# Tuning an antibody against an HTH-like domain

The target is an HTH-like domain-containing protein from Pseudomonadota: MAITTTLASIGEALEKSPRNGYVAELHLQVIKHHNALQNVTGKEFCEGLGIGTSFGTEFAKMKKIAPRLIQAGLDVDKL

The starting antibody Fv, numbered sequentially along each chain, is: VH: EVQLVESGGGLVQPGGSLRLSCAASEFTIGKYVMSWVRQAPGKGLEWVSVILLGGGTYYADSVKGRFTISRDNSKNTLYLQMNSLRAEDTGVYYCARYTKSGIEYWGQGTLVTVSS VL: DIQMTQSPSSLSASVGDRVTITCQASQDISTDLNWYQQKPGKAPKLLIFDASKLQTGVPSRFSASGSGTDFTFTISSLQPEDIATYYCHQDKVLPSTFGQGTRLEIK

A model of the two together, with the target as the first chain:
């Protein structure tokens, strides 16, 4: 999945999320899309999505833990 | 229903400038990945430009340095500023919106003719 | 830039025929390839995304497959309303690129 369609998907999910669930949804979306985001830097992601670049560290963390969560049974299609 | 309506096409001389507009309805333009795609008469589709959620822009090599994609969220409108126009820029210009599935929403197109 | 080459450039087939169009990318694009239909005088319509997934509302006679550099689009039983030009489109790498198109005629 390309950066264009990935950001379109994430933007839509964030728009639908409750206001008090925005940050949680953002973390879940990085986990959901970790494969598509493998070659995307935290800076590129944050700038592409229009959020503060301070999330770059969390972006890297969520990409790192996602494979193990999936191996343990997380179904990303249900996110 | 999502709608995209392009305007601003017309006849222009080589070396001239033109600004295309795309009015969006049923969604907020700044929250989506927006694009321009063009098609020369009798020819195939050519991807032209994209603006990402954060305002980052990308261009086809054929238009880089001459065209600028932008948006005005207060008017819910996408723009394509076209400078230094050439005959090969002639075609129908489509406003487009990405979804997770690709370029799902397209306008009707506006014709740009670059001719002396 | 990634070049996309479609084959054939044009094609004539009868109603009920199986139609196959291929698309080749100049480099590996994984499954980041979409298929569009454009009828004369109309904007393109998205049919297939992620190389093989059918867009909502698209008839099941349309299908596609492939990954990497070689992709195939199939109409299992051609209908009169399928007269159109078909485009593949890679969106793996910006700037994204369309194939040159395949014009499909009936009869």
């Amino acid at each position: 999945m390309a950066i264009t369609t990935t950001l379109a998907s994430i933007g839509e999910a964030l728009e639908k999320s409750p206001r008090n669930g925005y940050v949680a949804e953002l973390h879940l979306q990085v986990i959901k899309h970790h494969n598509a985001l493998q070659n995307v830097t935290g800076k590129e992601f944050c700038e592409g999505l229009g959020i503060g670049t301070s999330f770059g560290t969390e972006f890297a963390k969520m990409k790192k833990i996602a494979p193990r969560l999936i191996q343990a049974g997380l179904d990303v299609d249900k996110l | 229903e999502v709608q995209l309506v392009e305007s601003g096409g017309g006849l222009v001389q080589p070396g001239g400038s033109l600004r295309l507009s795309c009015a969006a309805s049923e969604f907020t333009i700044g929250k989506y990945v927006m694009s321009w795609v063009r098609q020369a008469p009798g020819k195939g589709l050519e991807w032209v430009s994209v603006i990402l959620l954060g305002g980052g822009t990308y261009y086809a090599d054929s238009v880089k340095g001459r065209f600028t994609i932008s948006r005005d969220n207060s008017k819910n409108t996408l723009y394509l500023q076209m400078n230094s126009l050439r005959a090969e820029d002639t075609g129908v210009y489509y406003c487009a919106r990405y979804t997770k599935s690709g370029i799902e929403y397209w306008g009707q197109g506006t014709l740009v003719t670059v001719s002396s | 830039d990634i070049q996309m080459t479609q084959s054939p450039s044009s094609l004539s087939a009868s109603v009920g025929d199986r139609v196959t169009i291929t698309c080749q990318a100049s480099q590996d694009i994984s499954t980041d390839l979409n298929w569009y239909q454009q009828k004369p005088g109309k904007a393109p319509k998205l049919l297939i995304f992620d190389a093989s997934k059918l867009q909502t509302g698209v008839p099941s006679r349309f299908s596609a497959s492939g990954s990497g550099t070689d992709f195939t689009f199939t109409i299992s039983s051609l209908q009169p309303e399928d007269i159109a030009t078909y485009y593949c489109h890679q969106d793996k790498v910006l700037p994204s690129t369309f194939g040159q198109g395949t014009r499909l005629e009936i009869k």

All structures and binding changes described here come from computer predictions rather than measurements.

## Around the target's first helix

What happens with heavy-chain Y98D and light-chain D32H? Tyr98 packs on target Thr4 and Thr5, and Asp32 hydrogen-bonds to the backbone of target Met1.

Prediction: The pair is expected to hurt greatly, and the model cannot place the antibody reliably. Losing the aromatic ring may matter, but either substitution could be responsible.

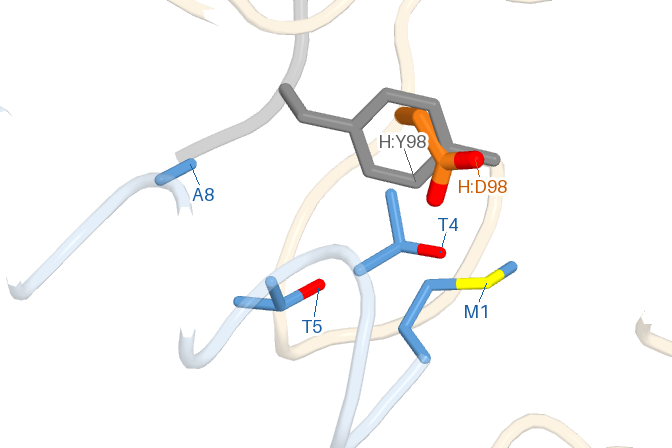
Heavy-chain Y98D near target Thr4 and Thr5, with the old side chain gray, the new one orange and target residues blue. In every panel, a dashed line is a polar contact in that particular model; the description keeps to bonds found in a majority of the models.

How do heavy-chain L53Q and light-chain K92D fare? Leu53 rests on target Leu49 and makes a backbone hydrogen bond with target Gly48, while Lys92 grazes target Ala2.

Prediction: This candidate is predicted to bind more tightly and becomes the best design so far. Gln53 keeps both contacts, packs on target Leu7 and hydrogen-bonds to its backbone, which leucine's side chain cannot do. Asp92 still only grazes Ala2, so Gln53 is the likelier contributor.

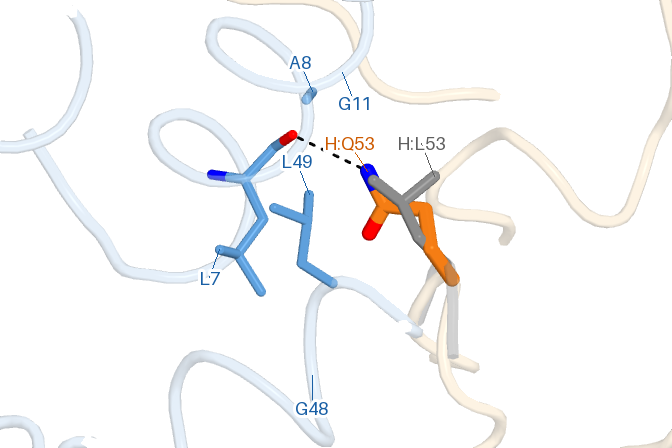
Heavy-chain L53Q beside target Leu7, Gly48 and Leu49.

What about heavy-chain V50Y with light-chain D91N? Val50 brushes target Thr4, while Asp91 hydrogen-bonds to it and packs on target Ala2.

Prediction: Binding is predicted to be much weaker. Tyr50 packs on Thr4 and Asn91 keeps the hydrogen bond, but light-chain Leu94 loses Thr4 and heavy-chain Lys31 loses its salt bridge to target Glu15. The bulky tyrosine may shift the fit, or the lost charge may matter.

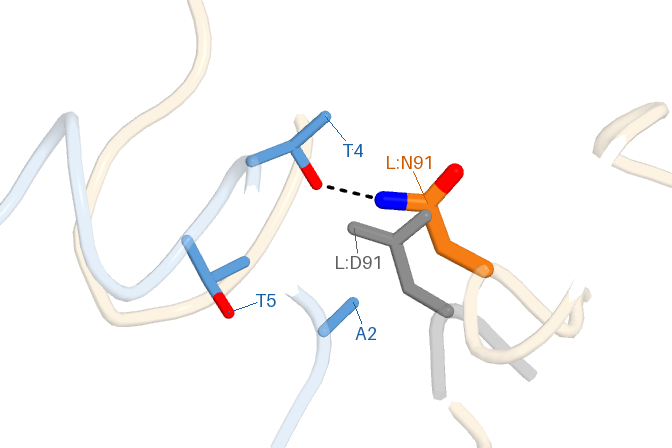
Light-chain D91N near target Ala2, Thr4 and Thr5.

What does heavy-chain G102T do alone? Gly102, in CDR-H3, makes only glancing contact with target Thr5.

Prediction: It is expected to hurt badly, leaving no dependable pose. The loop may need glycine's flexibility or small size.

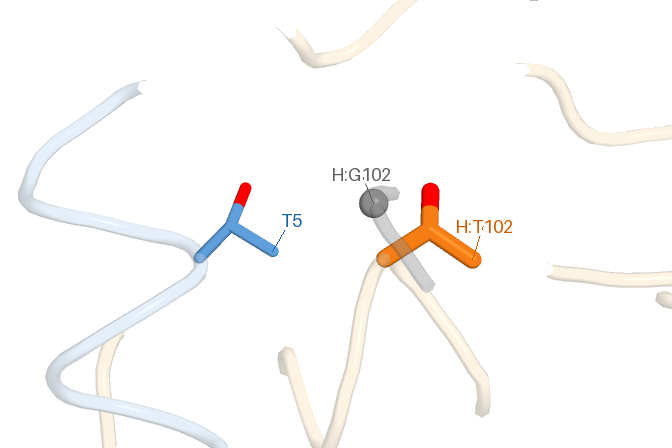
Heavy-chain G102T near target Thr5.

What follows from heavy-chain V33F and light-chain D91G? Val33 lies against target Thr4 and Ala8, and Asp91 hydrogen-bonds to Thr4.

Prediction: The candidate is far less likely to bind, by the model, and its placement is uncertain. Phenylalanine may crowd the helix, while glycine cannot supply the side-chain hydrogen bond.

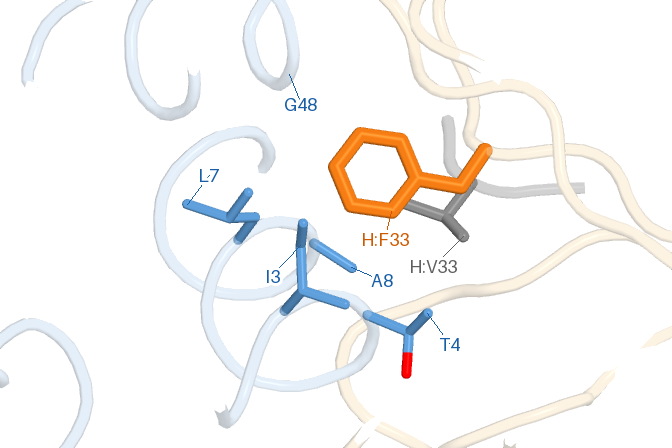
Heavy-chain V33F near target Thr4, Leu7 and Ala8.

## The helix face and its glutamates

How does heavy-chain S101K affect things? Ser101 just skims target Thr5.

Prediction: Binding is predicted to stay about the same, and the substitution is not kept. Lys101 also skims Thr5, suggesting that this side chain lies mostly outside the interface.

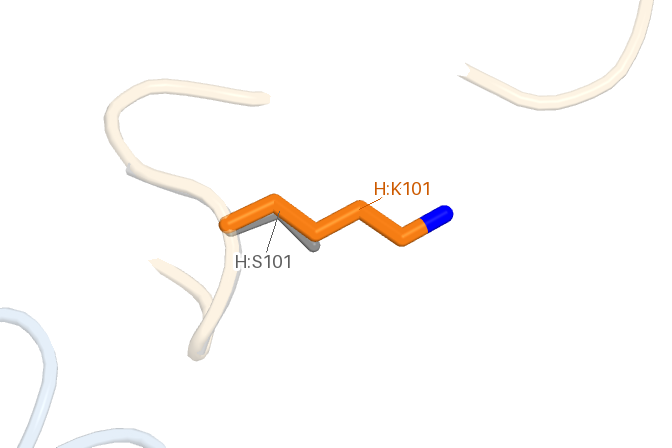
Heavy-chain S101K, with no target residue close enough to draw.

What comes of heavy-chain Y32K with light-chain D91E? Tyr32 lightly touches target Glu12 and Glu15, and Asp91 contacts target Ala2 and Thr4.

Prediction: The pair is predicted to improve binding, and both substitutions carry forward. Lys32 forms a salt bridge with Glu15 as heavy-chain Lys31 loses its own. Glu91 keeps the Thr4 hydrogen bond but stops packing on Ala2. A better-placed positive charge could explain the gain, though neither change is tested alone.

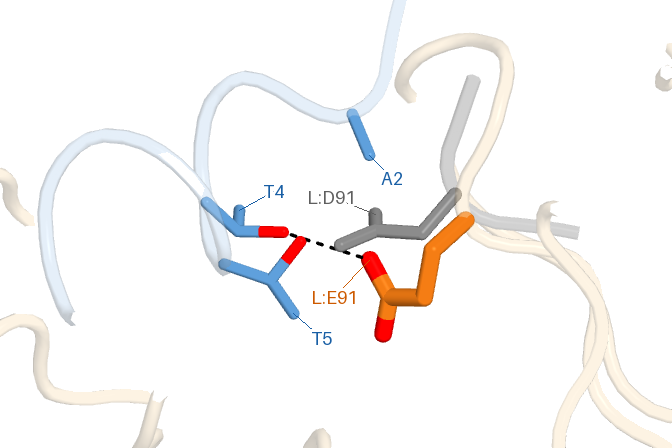
Light-chain D91E near target Ala2, Thr4 and Thr5.

What about heavy-chain K100A and S101D? Lys100 packs on target Ser9, and Ser101 skims target Thr5.

Prediction: Little change is expected, so the best design so far stands. Ala100 still packs on Ser9 and Asp101 stays peripheral, suggesting that lysine's length and charge are dispensable here.

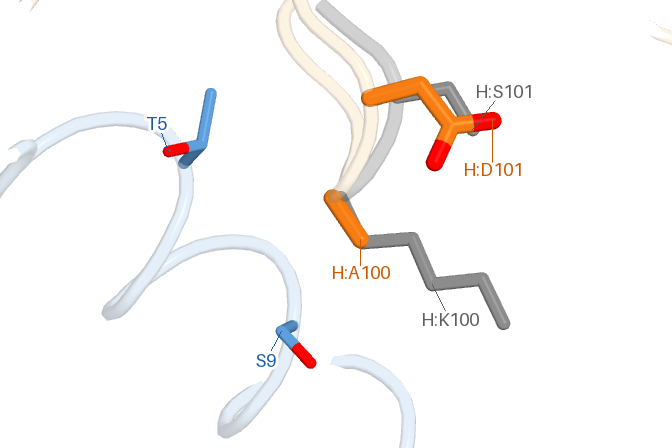
Heavy-chain K100A and S101D near target Thr5 and Ser9.

## The heavy-chain loops and light-chain position 91

How do heavy-chain G54V and G102S fare? Gly54 makes a backbone hydrogen bond with target Gly48, and Gly102 brushes target Thr5.

Prediction: They are predicted to impair binding severely, with no trustworthy pose emerging. Either loop may depend on its glycine, and the result echoes G102T.

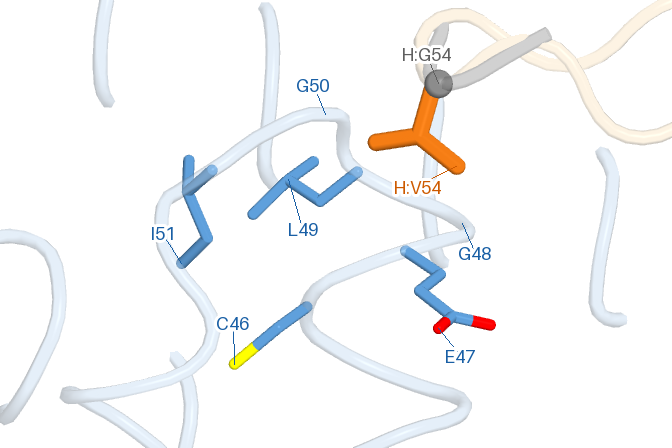
Heavy-chain G54V laid onto the earlier design's pose, near target Glu47, Gly48 and Leu49.

What happens with heavy-chain Y98W and T99H? Tyr98 covers target Thr4 and Thr5, while Thr99 grazes target Thr5 and Ala8.

Prediction: Much weaker binding is predicted. Trp98 keeps both contacts, and His99 hydrogen-bonds to target Glu12. However, light-chain Glu91 trades its Thr4 hydrogen bond for a backbone bond with target Ala2, and light-chain Leu94 loses target Ile3. The larger rings may displace the helix.

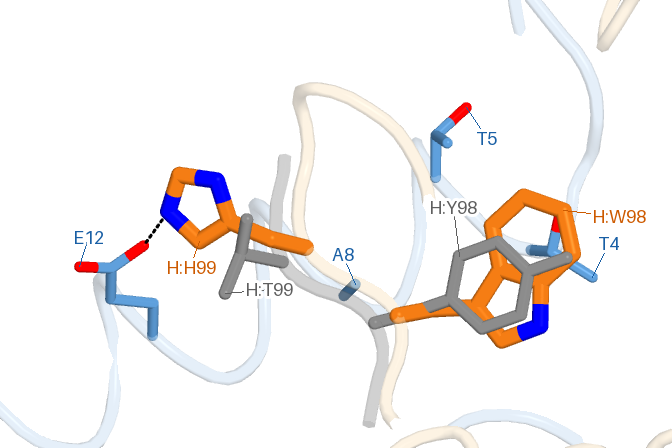
Heavy-chain Y98W and T99H near target Thr4, Thr5, Ala8 and Glu12.

What do heavy-chain K100L and light-chain E91T do? Lys100 rests on target Ser9, and Glu91 hydrogen-bonds to target Thr4.

Prediction: The pair is expected to hurt. Leu100 still rests on Ser9, and heavy-chain Arg97 gains a salt bridge to target Glu12, but Thr91 merely packs on target Thr5. Since alanine appears tolerated at heavy-chain 100, the lost hydrogen bond is the likelier cause.

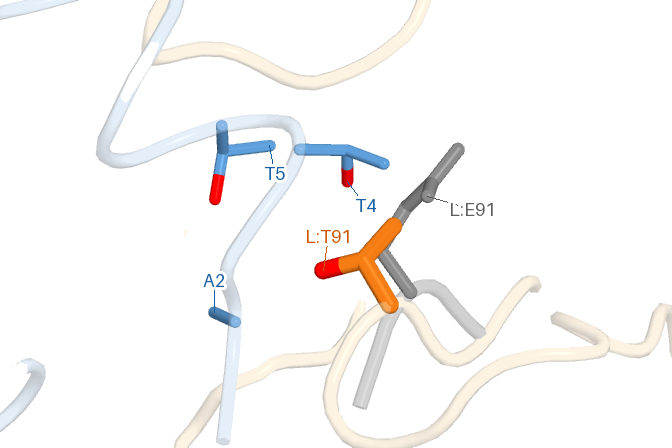
Light-chain E91T near target Ala2, Thr4 and Thr5.

What about heavy-chain K31N with Y98D? Lys31 now only packs on target Glu15, and Tyr98 covers target Thr4 and Thr5.

Prediction: By the model, binding is far less likely, and no convincing pose appears. Both candidates carrying Y98D behave this way, suggesting that a short, charged side chain cannot replace the ring.

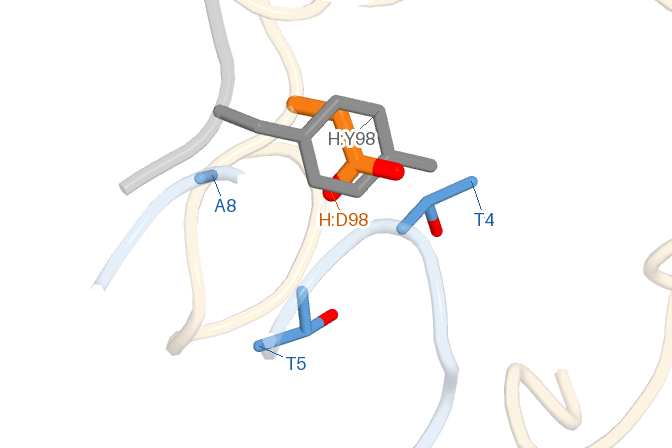
Heavy-chain Y98D near target Thr4, Thr5 and Ala8.

How do heavy-chain T99I and light-chain E91R fare? Thr99 grazes target Thr5 and Ala8, and Glu91 hydrogen-bonds to target Thr4.

Prediction: They are expected to hurt greatly. Ile99 makes only faint contacts, and Arg91 packs on Thr5 without the Thr4 bond. Heavy-chain Arg97 again pairs with target Glu12, which apparently cannot compensate.

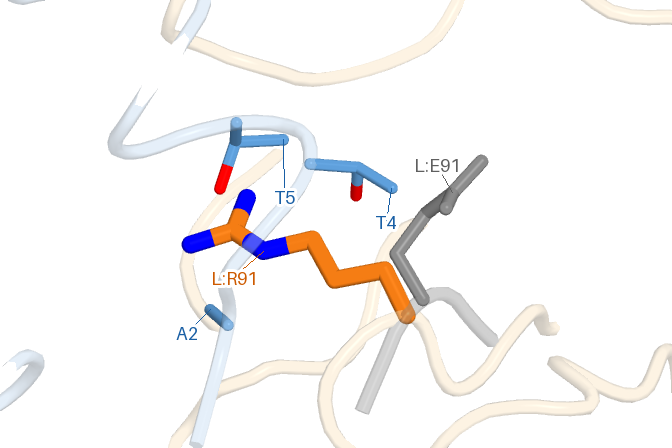
Light-chain E91R near target Ala2, Thr4 and Thr5.

## Where the two target helices meet

What follows from heavy-chain V33G and Q53G? Val33 packs on target Thr4, Leu7 and Ala8, while Gln53 links target Leu7 with Gly48 and Leu49.

Prediction: This candidate is predicted to bind far more weakly. Gly33 has no lasting contact, Gly53 keeps only the backbone bond to Gly48, and heavy-chain Tyr98 loses target Thr5. Removing both side chains probably leaves the helices poorly supported.

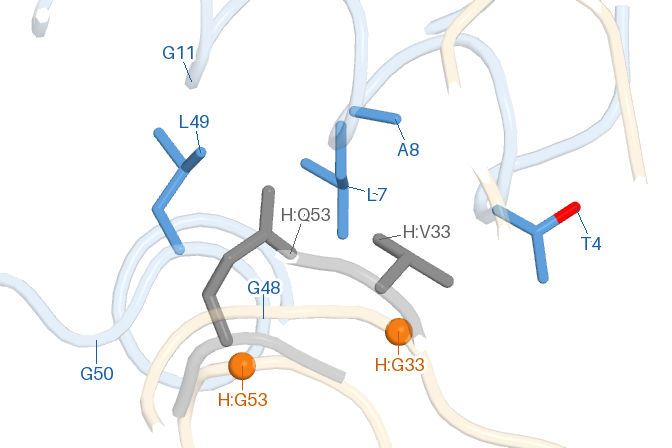
Heavy-chain Q53G and V33G near target Thr4, Leu7, Ala8 and Leu49.

What does heavy-chain G56P do alone? Gly56, in CDR-H2, has no consistent contact with the target.

Prediction: It is expected to help, and this candidate becomes the best design so far. Pro56 packs on target Glu47 and Gly48. Its ring adds contact surface and may also stiffen the loop in a suitable shape.

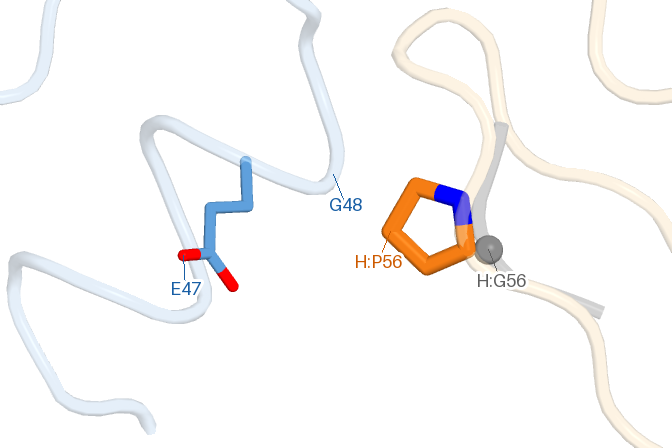
Heavy-chain G56P beside target Glu47 and Gly48.

What about heavy-chain G54L with light-chain L94V? Gly54 bonds to the backbone of target Gly48, and Leu94 packs on target Ile3 and Thr4.

Prediction: The pair is predicted to impair binding sharply. Leu54 touches target Gly50 but loses the backbone bond, and the shorter Val94 hardly reaches its partners. Either loss could matter.

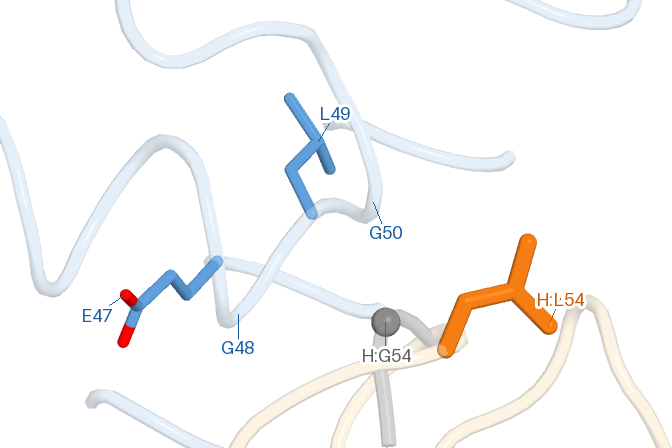
Heavy-chain G54L near target Gly48, Leu49 and Gly50.

## The surface around target Thr4

How do heavy-chain V33I and Y98H fare? Val33 packs on target Thr4, Leu7 and Ala8, and Tyr98 on target Thr4 and Thr5.

Prediction: Weaker binding is predicted. Ile33 keeps valine's contacts, but His98 only brushes Thr4 and Ala8, and light-chain Leu94 loses Thr4. The smaller ring probably fits this surface less well.

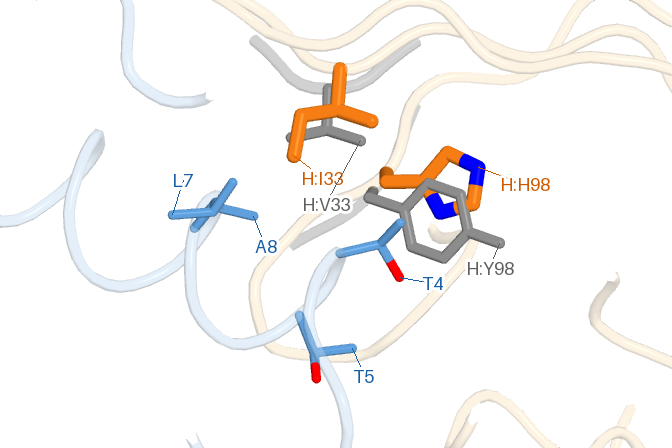
Heavy-chain V33I and Y98H near target Thr4, Thr5, Leu7 and Ala8.

What happens with heavy-chain Y98R and light-chain E91K? Tyr98 covers target Thr4 and Thr5, and Glu91 hydrogen-bonds to Thr4.

Prediction: The candidate is much less likely to bind, by the model. Arg98 packs on Thr4 alone, while Lys91 touches Thr5 and the backbone of target Ala2 instead of bonding to Thr4. Several other contacts shift, suggesting that the two long, positive side chains reseat the helix.

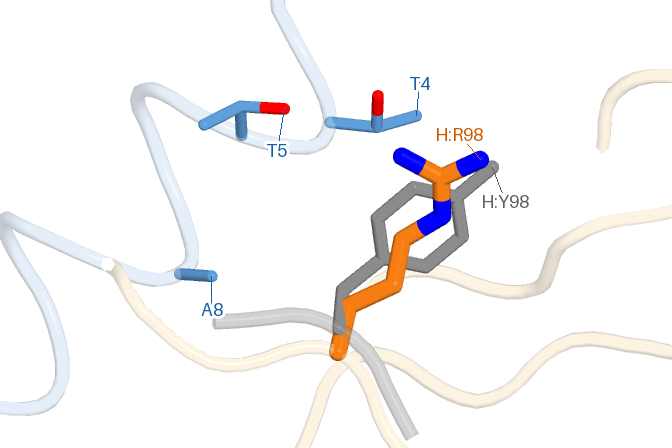
Heavy-chain Y98R near target Thr4, Thr5 and Ala8.

## What the target wants

The best design overall carries heavy-chain Y32K, L53Q and G56P with light-chain D91E and K92D. It is predicted to bind far more tightly than the start, with a confidently modelled interface.

Its sequence is: VH: EVQLVESGGGLVQPGGSLRLSCAASEFTIGKKVMSWVRQAPGKGLEWVSVILQGGPTYYADSVKGRFTISRDNSKNTLYLQMNSLRAEDTGVYYCARYTKSGIEYWGQGTLVTVSS VL: DIQMTQSPSSLSASVGDRVTITCQASQDISTDLNWYQQKPGKAPKLLIFDASKLQTGVPSRFSASGSGTDFTFTISSLQPEDIATYYCHQEDVLPSTFGQGTRLEIK

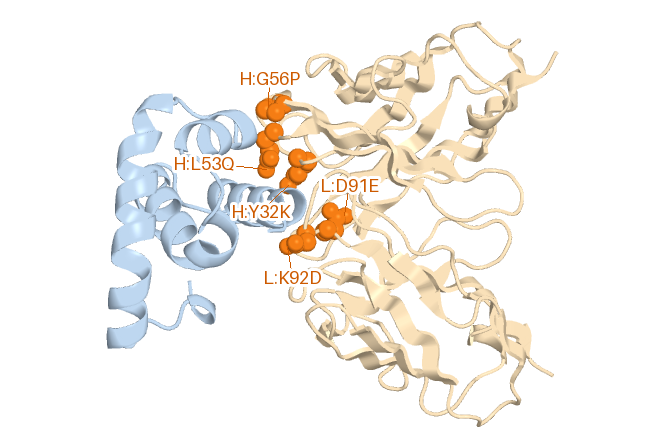
The final complex, with the target pale blue, the binder pale orange and side chains that differ from the start as orange spheres.

The predictions favor a close fit around target Thr4: tyrosine at heavy-chain 98, compact valine at heavy-chain 33, leucine at light-chain 94 and an acidic hydrogen-bond acceptor at light-chain 91. Light-chain Asp92 ends up bonding to the backbone of target Met1. Farther along, they favor heavy-chain Lys32 opposite target Glu15, heavy-chain Gln53 bridging target Leu7 and Leu49, and heavy-chain Pro56 against target Glu47 and Gly48. Heavy-chain 100 and 101 appear more tolerant.

The predictions disfavor replacing heavy-chain Gly102. With less certainty, because the substitutions come in pairs, they also disfavor replacing heavy-chain Gly54 or Tyr98, crowding target Thr4 with larger rings, or removing the acid at light-chain 91, even when new contacts appear elsewhere.